# Side-chain swaps in a minibinder against a bacterial PilZ domain-containing protein

The binder covers a surface of strands and adjoining loops on a bacterial PilZ domain-containing protein, where nonpolar side chains lie among acidic and basic ones. All structures and binding effects here are model predictions, and experiments might show otherwise.

Target sequence: MSTHVKPQTARPGVLSLNVSSRSALYAAYMPFLSHAGLFVPTSKHYTLGDEVFMLVQLMDDPTRHPVAGRVAWITPPGAQGGKTQGVGVQFADDDAGKVLRGRIEQILGSHLGSSRPRHTV

Starting binder, 81 residues: GPTAGEKREFARQAKRALKRLYRRKGEEIPDEELERAIASALRRFPTLRAAVQWLRRVFRPDFSRADLDELEAAALRGLEQ

Modelled complex:
């Protein structure tokens, strides 16, 4: 399985994420979290509940969305089923998170109900 | 709450401290990424003390407690009255 989510770097403190296709966005998007969220491939160590700050760029849109969040999911290295190592980040309940959530759901449209595999569940 | 001048000084000092801390680790981080994180802290929290506590949590995976204390001391230097 090819990952389409490409962080600029697995940088400490700030997660820079460029989601380059609708398919990659669908795979990364976690609508089932209470404020929604995104999966970020990374080898950096996190603990559930850790605060994160992300700069998220979607497809060809040059806007870099600044979003605060918390680690809600961890896929460890060597996870079964060929799952990509990384973390799921639940968006903070604030305006920036709501803006990004709205934009993602606009892009995905009807694909939100798809049964296609995601990076997480 | 803090004045515009206090926010500008906080941001300047926090960015300088974070750049210094990363350079001690042999790393460079783009100014824009630090600036955007600090700006987010200032928008989200009503006091500089709350903003820096959030920054400490965001950057905790990268630094020791002593390093984060250094960040906090630097960022809050303008509050010395």
């Amino acid at each position: 399985m090819s990952t389409h989510v490409k962080p600029q770097t697995a940088r400490p403190g700030v997660l820079s994420l460029n989601v380059s296709s609708r398919s990659a966005l669908y795979a990364a998007y976690m609508p089932f979290l209470s404020h929604a969220g995104l999966f970020v491939p990374t080898s950096k160590h996190y603990t559930l509940g850790d605060e994160v700050f992300m700069l998220v760029q979607l497809m060809d849109d040059p806007t870099r969305h600044p979003v605060a969040g918390r680690v809600a999911w961890i896929t460890p290295p060597g996870a079964q089923g060929g799952k990509t190592q990384g973390v799921g980040v639940q968006f903070a309940d604030d305006d920036a998170g709501k803006v990004l959530r709205g934009r993602i759901e606009q892009i995905l449209g009807s694909h939100l109900g798809s049964s296609r595999p995601r990076h997480t569940v | 709450g803090p004045t515009a001048g206090e926010k500008r000084e906080f941001a300047r000092q926090a960015k300088r401290a974070l750049k210094r801390l990363y350079r001690r680790k042999g790393e460079e981080i783009p100014d824009e990424e630090l600036e955007r994180a600090i700006a987010s802290a200032l928008r989200r929290f009503p006091t500089l003390r709350a903003a820096v506590q959030w920054l400490r949590r965001v950057f905790r995976p990268d630094f020791s407690r002593a390093d984060l204390d250094e960040l906090e001391a630097a960022a809050l230097r303008g509050l010395e009255q």

The target's strands present Val14, Glu51, Phe53, Leu55, Pro66 and Ala68, and its loops add Arg11, Pro12, Gly13, Lys44, Arg64 and Asp94. Each mutant is made from, and compared with, the current lead, meaning the best design so far.

## Helices 2 and 3 across the target surface

The first swap, D62Q, replaces an aspartate in binder helix 3 that touches target Pro12, hydrogen-bonds to the Gly13 backbone and forms a salt bridge with Lys44. What D62Q does to predicted binding is weaken it. The mutant cannot be placed reliably on the target, perhaps because neutral glutamine gives up the charge and is too long for the same backbone bond.

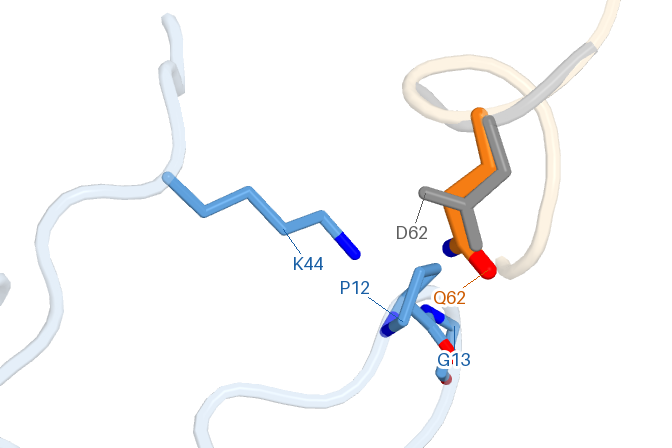
D62Q laid onto the earlier pose near target Pro12, Gly13 and Lys44, with the old side chain gray, the new orange and target residues blue. Dashes in these pictures mark polar contacts in a single prediction; the text follows the consensus of the predictions, so the two can differ.

V58F enlarges a helix 3 valine that only grazes target Gly13, Glu51, Val52 and Phe53. If tested, V58F is expected to come out behind the current lead. No dependable pose emerges, suggesting that the valine's light contact does not mean there is room for a ring.

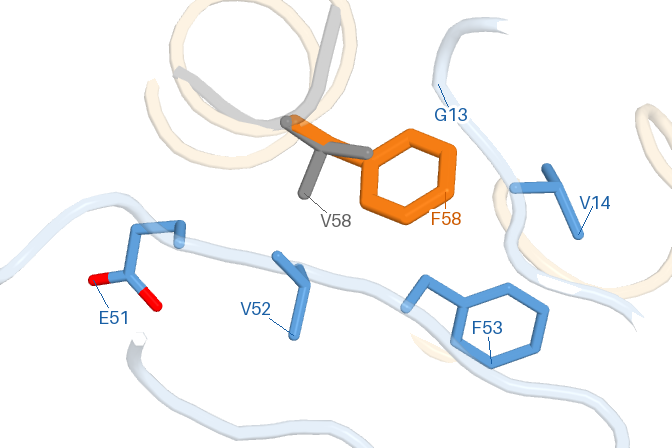
V58F laid onto the earlier pose near target Gly13, Glu51 and Phe53.

In binder helix 2, S40I replaces a serine resting against target Phe53. Taken alone, this mutant is predicted to bind less tightly than the current lead. Its placement is uncertain; a bulky, branched side chain may crowd the ring where serine fits.

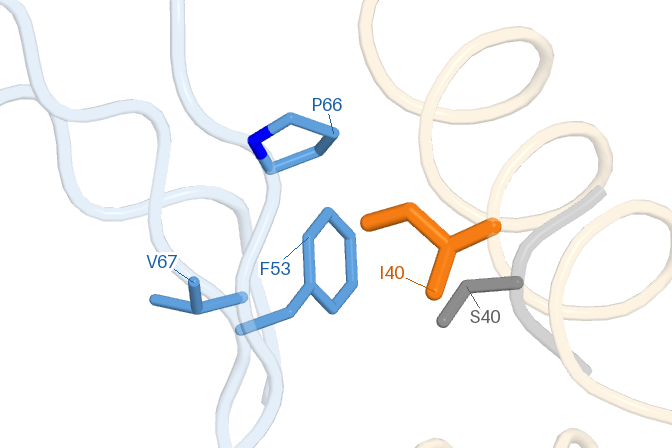
S40I beside target Phe53, Pro66 and Val67.

Consider W54N, which removes a helix 3 tryptophan that lies against target Glu51 and Phe53 and hydrogen-bonds to the glutamate. The swap worsens modelled binding and leaves no trustworthy pose. Asparagine can donate a hydrogen bond, but probably lacks the reach and broad surface of the indole.

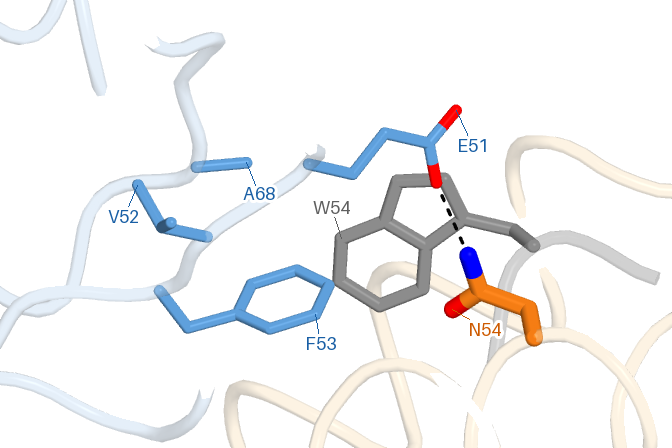
W54N beside target Glu51, Phe53 and Ala68.

E33I changes a helix 2 glutamate that touches target Arg11, Val14 and Leu55 and pairs with Arg64. From what the model says, E33I likely diminishes binding. The new contacts are unresolved, but losing a negative charge between two target arginines is a plausible cause.

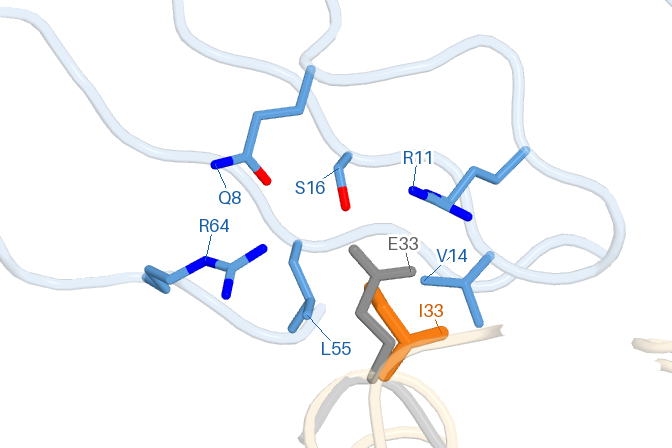
E33I laid onto the earlier pose near target Arg11, Val14, Leu55 and Arg64.

One turn along, R36M replaces a binder arginine that lies on target Phe53 and Leu55 and hydrogen-bonds to the Arg64 backbone. R36M greatly improves predicted binding and becomes the current lead. Methionine contacts target Phe53, Leu55, Arg64 and Pro66, although binder Tyr22 loses its packing on target Pro12 and binder Asp62 its salt bridge to Lys44. The gain may come from removing a positive charge from a nonpolar patch beside a target arginine.

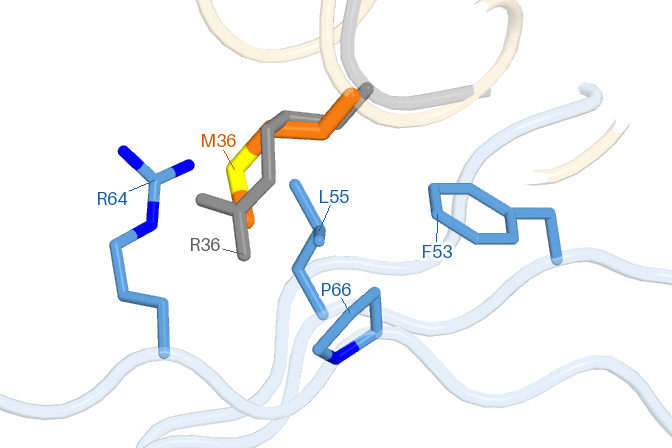
R36M among target Phe53, Leu55, Arg64 and Pro66.

## Acidic positions in helices 1 and 2 and their connecting loop

E27M/E32I changes binder Glu27, a loop residue with no steady target contact, and Glu32, which only brushes target Arg64 from helix 2. What the pair does to computed binding is weaken it sharply. No reliable pose is found. Losing two acids near a basic target surface may be responsible, but the swaps cannot be judged separately.

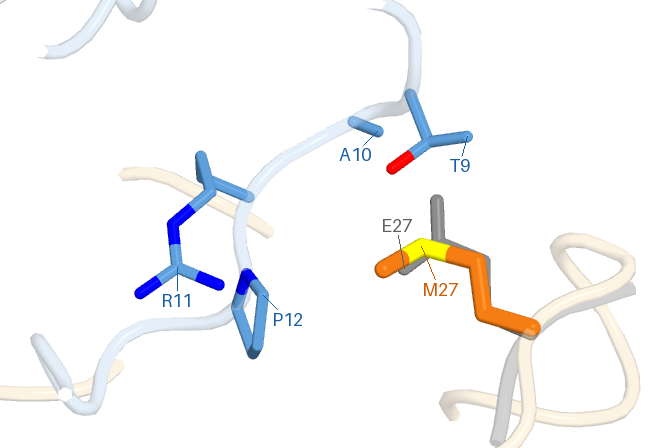
E27M near target Ala10, Arg11 and Pro12.

E6Q/E33D neutralizes a helix 1 glutamate without a steady target partner and shortens binder Glu33, which now touches target Leu55 and pairs with Arg64. If tested, this mutant is expected to come out ahead of the current lead, and both swaps are carried forward. Binder Asp33 keeps both contacts, Gln6 gains none, and Asp62 stops packing against target Pro12. These contacts do not explain the gain, and neither swap alone can be credited.

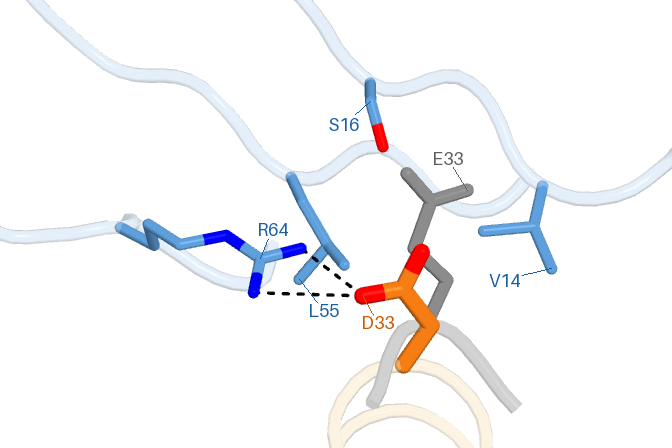
E33D beside target Val14, Leu55 and Arg64.

## Positions facing target Phe53 and Glu51

A37L enlarges a helix 2 alanine that touches target Phe53. Taken alone, the A37L mutant is predicted to bind far more tightly than the current lead, which it replaces. Leucine still meets Phe53, while binder Tyr22 gains a hydrogen bond to the target Pro12 backbone, and binder Glu27 and Ile29 settle against target Pro12 and Val14, respectively. Fuller packing at the ring may seat the neighbouring binder loop better.

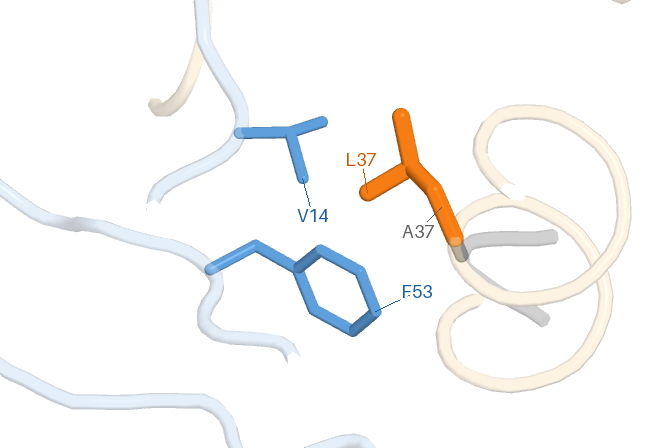
A37L beside target Val14 and Phe53.

Consider next L37V, which shortens that leucine on target Phe53. It worsens modelled binding. Valine touches target Val14 and Phe53, and binder Phe59 also reaches Val14, but binder Asp33 loses a salt bridge to target Arg11 and binder Phe63 leaves target Pro12. A shorter side chain, branched nearer the backbone, may shift how the binder sits.

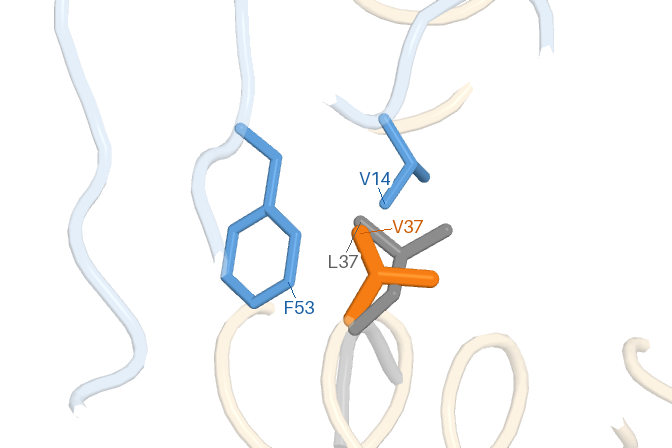
L37V beside target Val14 and Phe53.

R57A truncates a helix 3 arginine that lies against target Glu51 and forms a salt bridge with it. From what the model says, R57A likely has little effect on binding, and the current lead stays. Alanine still touches Glu51, and binder Trp54 gains packing there, so the salt bridge appears dispensable.

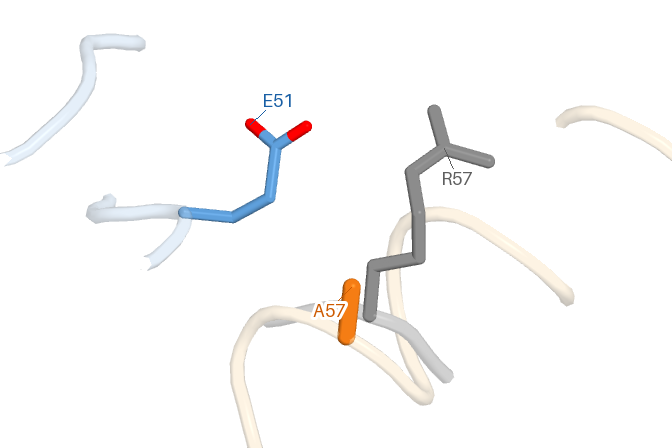
R57A opposite target Glu51.

L37W puts tryptophan in place of the binder leucine resting on target Phe53. L37W greatly weakens predicted binding. The mutant has no convincing pose, probably because the indole is too large for the space between helix 2 and the target strands.

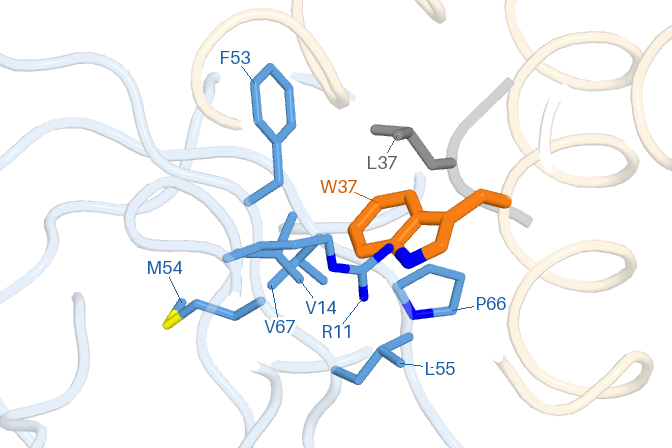
L37W among target Val14, Phe53, Leu55 and Pro66.

## Positions near target Arg11, Glu51 and Arg64

D33E lengthens binder Asp33, which pairs with target Arg11 and Arg64 and touches Leu55. What D33E does to computed binding is leave it about as is, and aspartate is retained. Glutamate makes the same contacts, suggesting that charge matters more than length here.

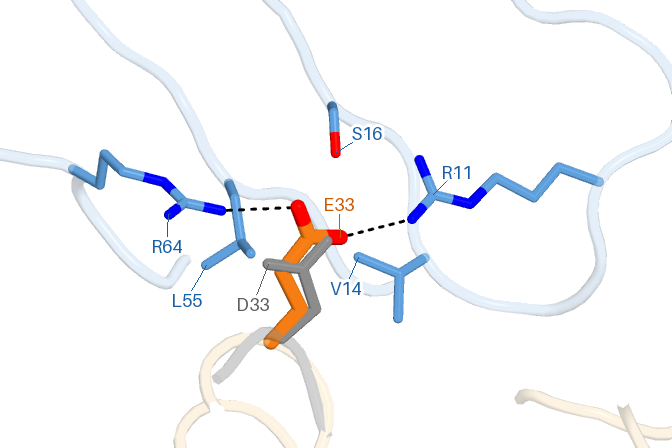
D33E near target Arg11, Leu55 and Arg64.

R57L revisits the binder arginine that packs and pairs with target Glu51. If tested, R57L is expected to come out far behind the current lead. Leucine still touches Glu51, but binder Glu27 and Phe59 lose target Pro12, and binder Ile29 loses target Val14. Since alanine was tolerated, the missing salt bridge is an insufficient explanation; leucine's branched bulk may instead tilt the binder away from those contacts.

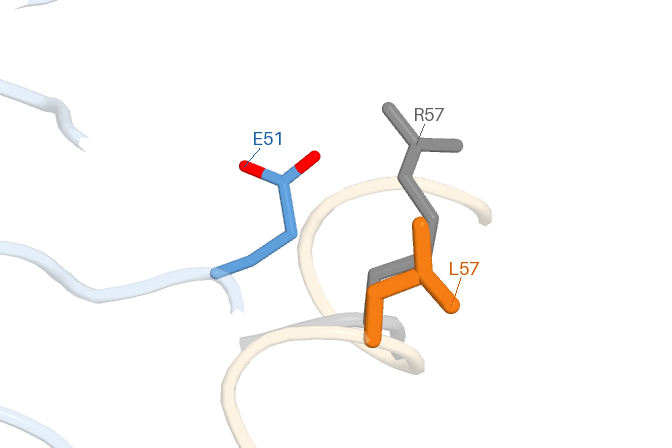
R57L opposite target Glu51.

M36Q places an amide where binder Met36 touches target Leu55, Arg64 and Pro66. Taken alone, this mutant is predicted to bind about as tightly as the current lead, which keeps methionine. Glutamine retains only the Leu55 contact, so the earlier gain at this position probably owed more to removing arginine than to methionine's particular packing.

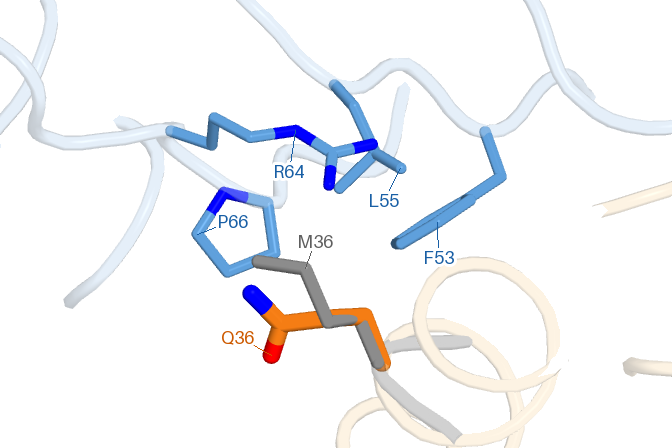
M36Q among target Phe53, Leu55, Arg64 and Pro66.

Consider D33V/L37I, which replaces both the binder aspartate contacting target Arg11, Leu55 and Arg64 and the leucine on target Phe53. The pair severely worsens modelled binding, and no pose can be trusted. Loss of the acid and branching close to the helix backbone are both plausible causes, consistent with E33I and L37V, but their shares are unknown.

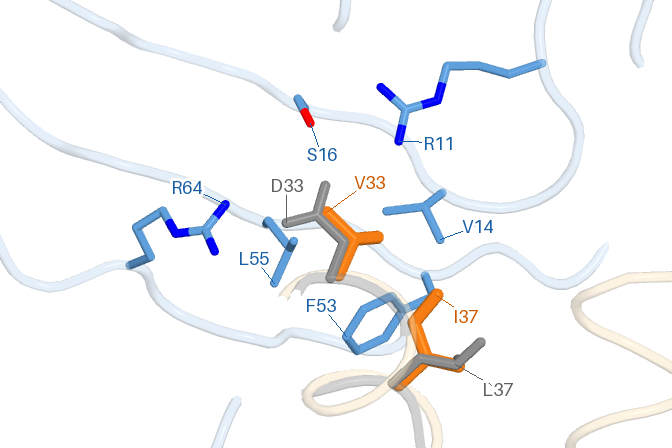
D33V/L37I laid onto the earlier pose near target Arg11, Phe53, Leu55 and Arg64.

## The whole interface

The best design carries E6Q/E33D/R36M/A37L. It is predicted to bind far better than the starting binder, and its interface is modelled with confidence.

Final sequence: GPTAGQKREFARQAKRALKRLYRRKGEEIPDEDLEMLIASALRRFPTLRAAVQWLRRVFRPDFSRADLDELEAAALRGLEQ

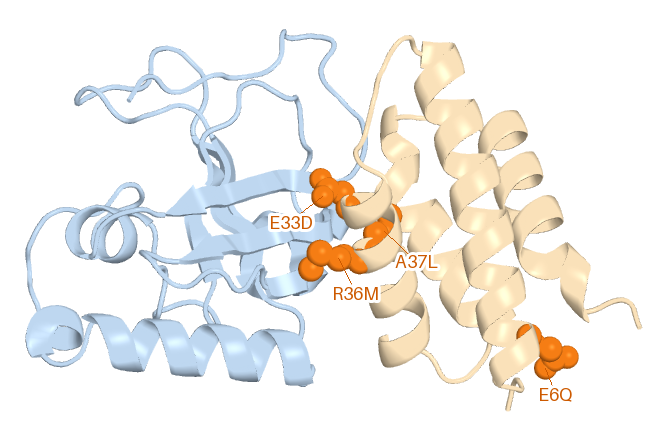
The final complex, with the target pale blue, the binder pale orange and side chains that differ from the start as orange spheres.

The predictions favor a binder that covers target Phe53 and Leu55 with uncharged side chains of closely matched size. Binder position 37 does best with leucine, ahead of alanine, valine and tryptophan, while position 36 takes methionine or glutamine in preference to arginine. Around these, the binder's Trp54, Ser40 and Val58 each outperform the one alternative tried.

At the edges, the predictions favor binder acids facing basic target residues: aspartate or glutamate at 33 for Arg11 and Arg64, and aspartate at 62 for Lys44 and the Gly13 backbone. Binder contacts from Tyr22, Glu27 and Ile29 to target Pro12 and Val14 also accompany stronger predicted binding. Binder position 57 accepts arginine or alanine. The changes to avoid are leucine at 57, large nonpolar replacements at 40 or 58, a small amide at 54, loss of the acid at 33 or 62, and joint replacement of the acids at 27 and 32.